Client: Which surface does this 100-residue minibinder cover on its target, the protein with UniProt accession Q9ZU90?

The target sequence is: MKTELEEEEEEEWRSVHEVLLIVLPYLHSLFELLSMIRVSRSLRDAIRDETALWTKLVIEPPLSSRLTDDILSEFSSKSAGKLKTLILRQCLMVTNKGLRRVVDANPLITKIIVPGCSGLTPEGIMECVESLSKNNHKLETLHINGVNGFTKQHLSALYTYLSSEGTIDLEVCPKCDEVRMIPSCSRESCNQKQRKCRGCWLCIPRCAECAVCLVGSDTESQEAACGNDDVLCLECWLVLPKCRFCNKPYCTNHSSRRHEIAITDAASRPSFECEACYYRAGTNPYEVDYQI

The starting binder is: TDQERINDYMQEANELQDEGNYELAVLMFFLAIFISREHNDKTMVAQIYNRLATLFSQMGNHELAIWWYRWALDVATELGDQETIQDVRDELERIKSQHE

Predicted starting complex, target first:
């Protein structure tokens, strides 16, 4: 993979551009890209000019809470129609119209991953997938968990537009017959021919952290601080940080709900208070933490 | 080895940051991130996020510094790394106290 230039200058140092080209394939999210743009005009210009960089657009918290349809269109336009992978996590302000604009401008998209985008509907998803199916194009991945209202008929229709190897993260739950996400379970006994734990989150009690099922004679659930009757397997409970007062942990997805306890102890060991303990003690409910 | 490469990139990034060469420093930190992610070394990832936050703070971009600290905090929380959690919280308080 050496170029003539690298052979001639191997001993001195690499230019910013040469290092940037090594970095580009591994960038994880839009936030990383936007951070580099703020370092220097040279990095901004290099990132702007590199269209291969924009074949994947990943927007997740914290940026996802600010993402409108217009902002989404602006960022997707940087791909110049070459976007292949669109990942929007918990982008509550994105609507069917916003998604459709991106899809229409980017006919090469093969992966649409939009978990928790509750502003989308089955009909909006259907329209986007139908639009992409033109010109012998086949969608490979469609992750739509968190979009309400999918029916069996929707699933059947969606599969007609996907490649033969294409996947959708929803299926018919064998327990309640609703179209749901069915988590995989890593327990050895569940990986074999046992199908007893195959079911959606509503039908099968599962660890809120690792999704292993909590059914069977030898499983005890542990209480989480997360609320809504969330439970944990013993293994996850043991390793997750615990509330100072009730000894219950948050799962990783809910870790932002911690209330930091002011460090007044000589031990200087950090601790937190869960929301239930915080509000029961009557402490200030306006505690603001880690705002920009 | 890959661990040696991570250490070399981190050292070079720190030296470049001290020299004010933020362009190359950021890129060296990202090279270290890539190797760390390939090996699922989330402890190192959290450390590098913390270093990036410090770099942006040094540049005067406190908004970005706060966001990179929060990413470091998220990873350290996933790990249950109370020492890193506290270190990041201390840095966030320092930035807040300096910027009325």

Consultant: It covers a largely hydrophobic, helical surface near the target's N-terminus. Binder helix 2 lays Leu27, Phe30, Leu31 and Phe34 across a patch that includes target Val19, Val23 and Met36. On binder helix 4, Leu64, Trp67, Trp68 and Trp71 gather around target Phe31. All structures and binding effects here are computed predictions, not laboratory measurements.

Client: Take that binder as the parent, meaning the best design so far. Would alanine in place of Met28, with phenylalanine in place of Trp71, make it better or worse at binding?

Consultant: Neither, by prediction, so the parent stays. Ala28 gives up methionine's contact with target Val19, while Phe71 keeps target Phe31 and adds Pro62. The binder also shifts, parting its Leu27 from target Val16 and its Leu64 from target Ser35. Gains and losses may cancel.

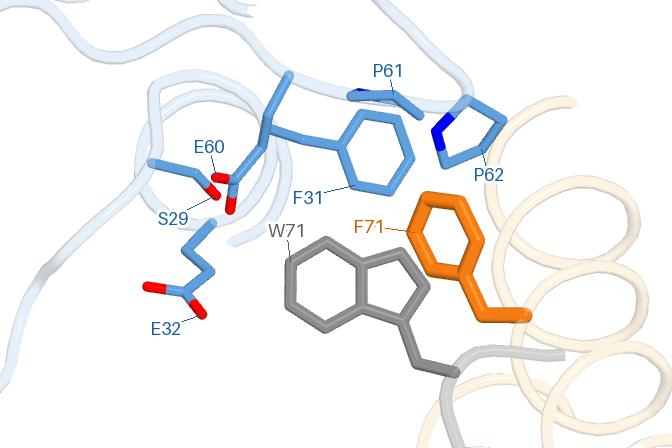
Phenylalanine (orange) in place of binder Trp71 (gray), with target residues including Phe31, Pro61 and Pro62 (blue). Here and below, any dashes link polar atoms that lie close in one sampled model; only those that persist from model to model count as bonds in the text.

Client: Is the effect on affinity of aspartate in place of Asn61, with phenylalanine in place of Trp71, positive, negative or null?

Consultant: Null, as modelled, and neither is kept. Binder Asn61 only grazes target Arg38, whereas Asp61 forms a salt bridge with it, as does binder Glu63 in the shifted pose. Phe71 again adds target Pro62. Exposed charge pairs may gain little because water already solvates them well.

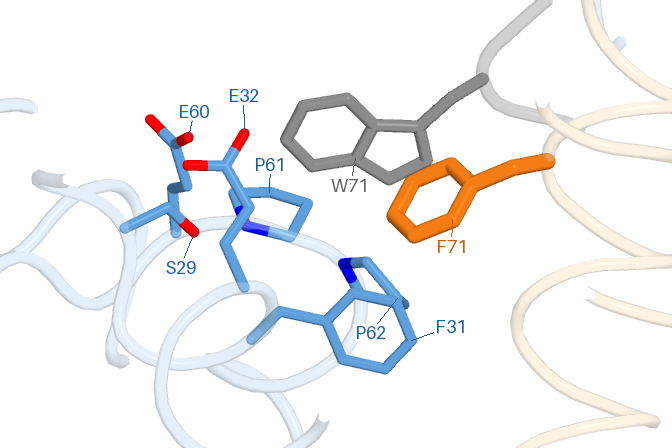
Phenylalanine in place of binder Trp71, with target Phe31, Glu32 and Pro62.

Client: How does a candidate with alanine in place of Ile6, tyrosine in place of Leu16 and phenylalanine in place of Trp71 fare against the parent?

Consultant: It is predicted to fare better and becomes the parent. Phe71 rests on target Phe31 and Pro62, where tryptophan meets only Phe31. Binder positions 6 and 16, in helix 1, have no lasting target contact before or after. Since Phe71 brings no gain in the earlier candidates, they may help indirectly, but no single mutation can take the credit.

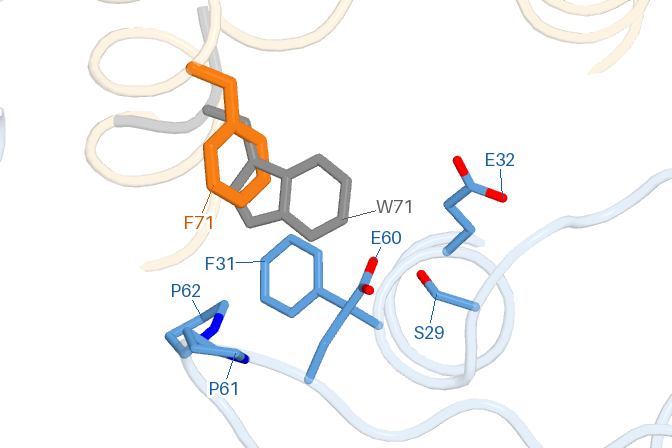
Phenylalanine in place of binder Trp71, beside target Phe31, Pro61 and Pro62.

Client: With isoleucine in place of Ala6, leucine in place of Tyr16 and methionine in place of Leu52, how does binding compare with the parent's?

Consultant: It is computed to be worse, so the candidate is dropped. None of these positions, including 52 in helix 3, holds the target in either form. Target Val23 merely trades binder Leu27 for Phe30, so the contacts do not explain the decline.

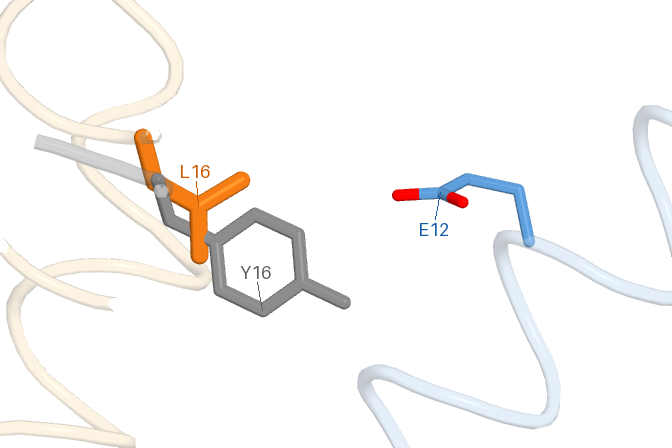
Leucine in place of binder Tyr16, with target Glu12.

Client: Should isoleucine in place of Ala6, leucine in place of Tyr16 and aspartate in place of Glu63 go into affinity maturation?

Consultant: No, together they are predicted to undermine binding. In helix 4, Glu63 only brushes target Arg66, while Asp63 forms a salt bridge with target Arg38, and binder Asn61 gains a hydrogen bond to that arginine. Added contacts hardly explain a loss. This candidate and the previous one both undo the two helix 1 mutations, which makes that double reversal a plausible cause.

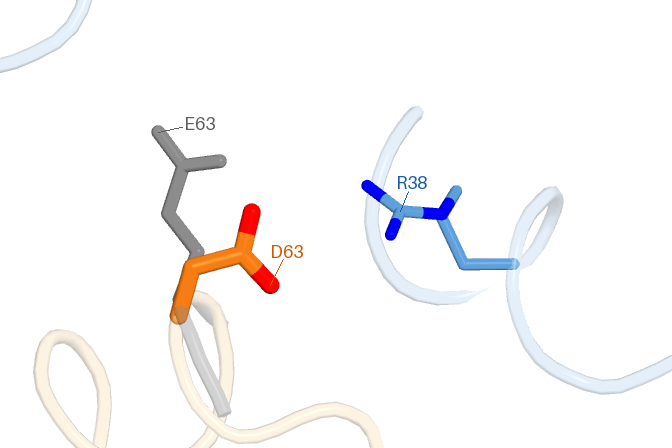
Aspartate in place of binder Glu63, with target Arg38 and the old binder laid onto the new pose.

Client: Would isoleucine in place of Arg89 make the binder worse or better?

Consultant: Neither, according to the prediction, and Arg89 stays. This helix 5 position exchanges contact with target Pro270 for contact with target Glu260. Binder Glu23 gains a hydrogen bond to target Ser42, while binder Leu27 loses target Val23. The positive charge seems dispensable here.

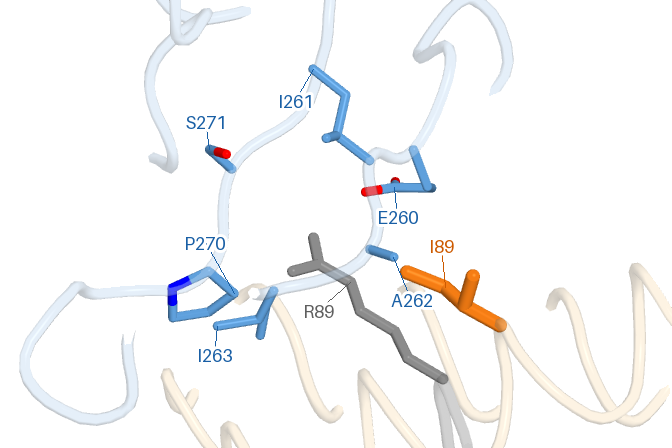
Isoleucine in place of binder Arg89, with target Glu260, Ile263 and Pro270.

Client: Is the effect of leucine in place of Tyr16, with alanine in place of Leu55, positive, negative or null?

Consultant: The computed effect is null, so the parent stands. Neither position 16 nor position 55, in helix 3, engages the target steadily with either side chain. Tyr16 appears replaceable, at least while Ala6 remains.

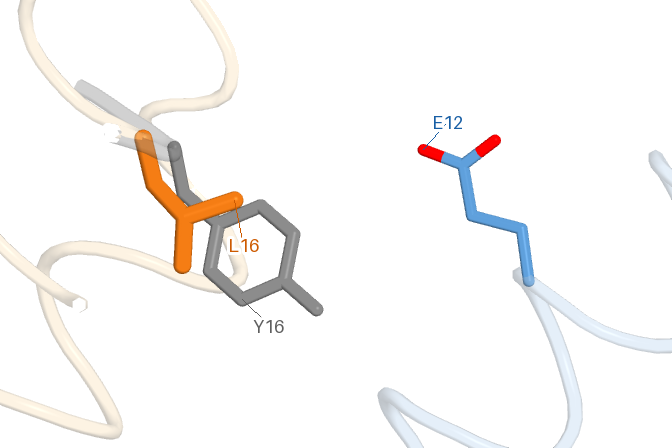
Leucine in place of binder Tyr16, shown with target Glu12.

Client: How does the candidate with leucine in place of Met10 fare?

Consultant: About equally in predicted binding, and it is set aside. One hydrophobic residue replaces another in helix 1, and neither has a steady hold on the target.

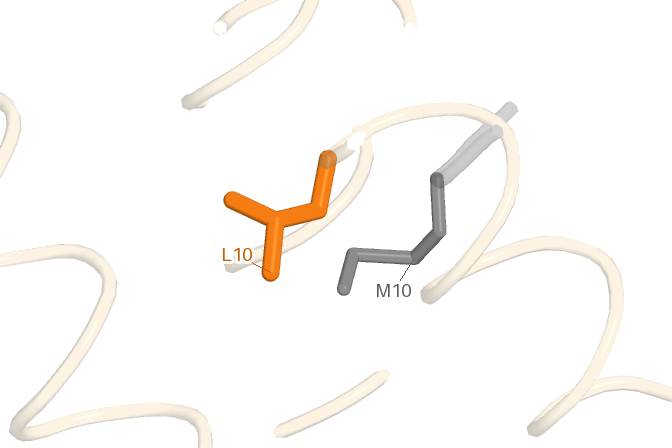
Leucine in place of binder Met10, with no target residue near enough to draw.

Client: With glutamate in place of Arg5, glutamate in place of Asn61, phenylalanine in place of Leu64 and tyrosine in place of Trp67, how does the binder compare?

Consultant: It is predicted to bind better, and all four mutations pass into the new parent. In the loop, Glu61 lies against target Arg38 and forms a salt bridge, where asparagine hardly reaches. Phe64 keeps leucine's contacts with target Phe31, Ser35 and Arg38, and its larger ring extends to Leu34. Tyr67 keeps tryptophan's contacts with target Phe31 and Pro62 and adds a hydrogen bond to Arg66. A ring bearing a hydroxyl suits such a border between nonpolar and charged surface. Position 5 stays off the interface. Any of the new contacts could contribute, but their shares cannot be separated.

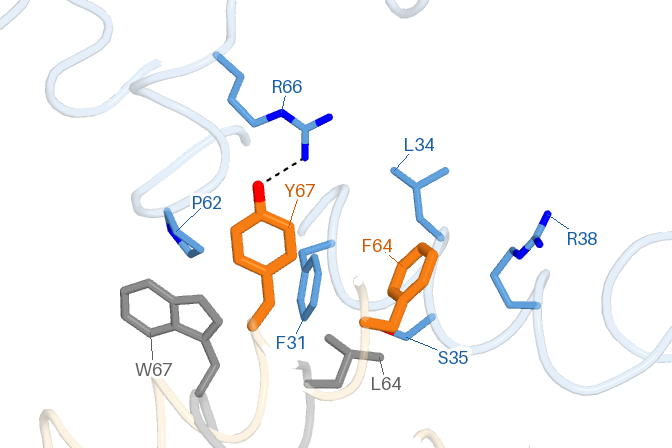
Phenylalanine in place of binder Leu64 and tyrosine in place of Trp67, with target Phe31, Leu34, Arg38, Pro62 and Arg66.

Client: Should leucine in place of Tyr16, on its own, go into affinity maturation?

Consultant: It is optional, since modelled binding seems unaffected, and the parent keeps tyrosine. Neither side chain makes a stable target contact. Elsewhere, contacts reshuffle, with target Val19 gaining binder Leu24 and losing Met28, for example. Tyr16 itself seems to add little to this parent.

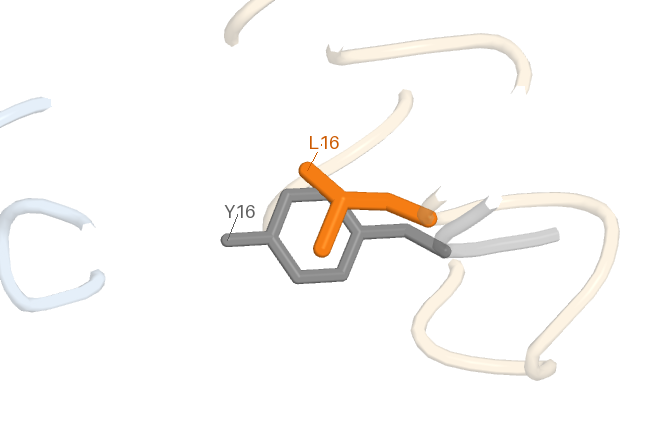
Leucine in place of binder Tyr16, with no target residue close enough to show.

Client: Would arginine in place of Ile35, with glutamate in place of Ile66, make binding worse or better?

Consultant: Neither is expected, so the parent is unchanged. Ile35 in helix 2 has no steady contact, and arginine only skims target Tyr26. Position 66 in helix 4 stays off the target. Binder Tyr67 gains target Leu63 and binder Arg89 loses target Glu260, among other changes that may offset each other.

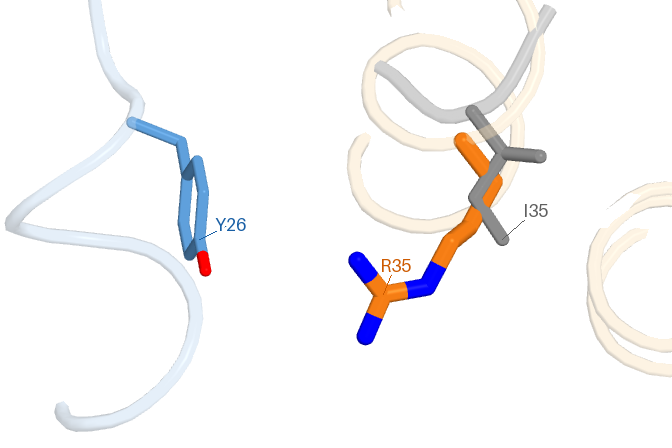
Arginine in place of binder Ile35, with target Tyr26.

Client: Is the combined effect of isoleucine in place of Ala6, leucine in place of Ile33 and glutamate in place of Lys96 positive, negative or null?

Consultant: Null, by prediction, and the candidate is not kept. Leu33 in helix 2 just reaches target Glu32, unlike isoleucine, while positions 6 and 96 remain without steady contacts. Ala6 seems replaceable while Tyr16 remains. Perhaps either helix 1 mutation suffices, though accompanying mutations leave that uncertain.

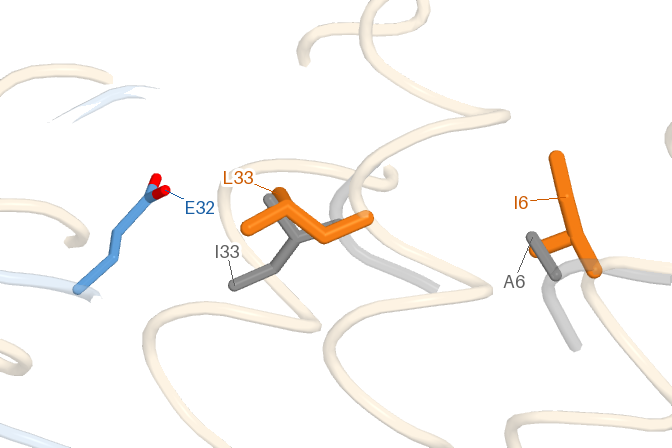
Leucine in place of binder Ile33 and isoleucine in place of Ala6, with target Glu32.

Client: How does leucine in place of Phe71, with glutamate in place of Lys96, fare against the parent?

Consultant: It fares slightly better in the prediction and becomes the parent. Leu71 meets target Phe31 and Pro62 just as phenylalanine does, so an aromatic ring appears unnecessary. Position 96 in helix 5 has no lasting contact either way. The contacts do not account for the small gain, and neither mutation appears alone.

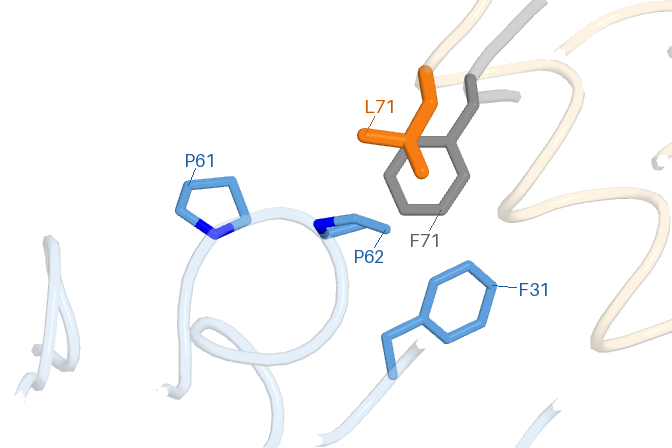
Leucine in place of binder Phe71, with target Phe31, Pro61 and Pro62.

Client: With glutamine in place of Thr77, how does the binder compare with the parent?

Consultant: It is predicted to bind comparably, so Thr77 stays. In helix 4, threonine touches target Ser255, and the longer glutamine adds target Ser256 and a backbone hydrogen bond with Arg258. Binder Phe30 loses target Leu27 and binder Gln82 loses target Pro270, however, which may cancel any benefit.

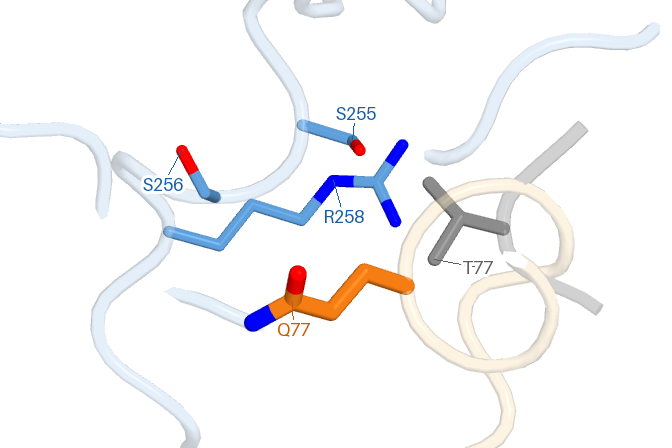
Glutamine in place of binder Thr77, with target Ser255, Ser256 and Arg258.

Client: Which design comes out best overall?

Consultant: The current parent, which is predicted to bind far better than the start. It carries Glu5, Ala6, Tyr16, Glu61, Phe64, Tyr67, Leu71 and Glu96.

Its sequence is: TDQEEANDYMQEANEYQDEGNYELAVLMFFLAIFISREHNDKTMVAQIYNRLATLFSQMGEHEFAIYWYRLALDVATELGDQETIQDVRDELERIESQHE

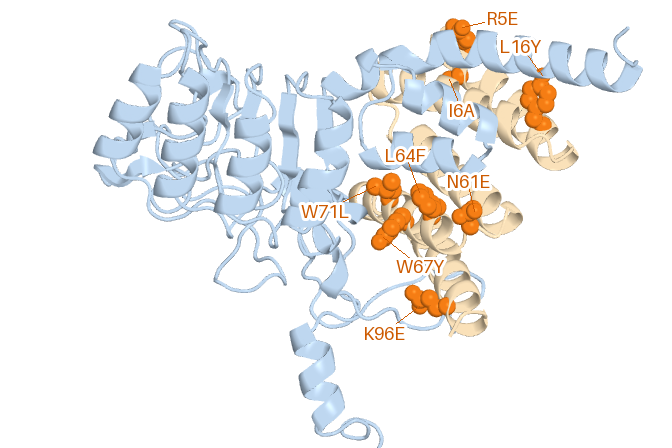
The whole final complex, with the target pale blue, the binder pale orange and side chains that differ from the start as orange spheres.

Client: What does this target want from a binder?

Consultant: The predictions favor a hydrophobic center with a complementary polar rim. Binder Leu27, Phe30, Leu31 and Phe34 cover the patch around target Val19, Val23 and Met36, binder Phe56 and Met59 cover target Val39, and binder Trp68 hydrogen-bonds to target Ser35. These positions are never varied, so their importance is inferred from contacts.

Around target Phe31, the favored binder combines a large hydrophobic ring at 64, a hydrogen-bonding aromatic at 67 and a moderate hydrophobic side chain at 71. At the rim, binder Glu61 and Glu63 pair with target Arg38 and Arg66, and binder Arg37 with target Glu32.

Avoid restoring binder Ile6 and Leu16 together, since both candidates that do so lose predicted affinity. Also avoid judging a mutation by added contacts alone, because an extra salt bridge or hydrogen bond at the edge often brings no predicted gain.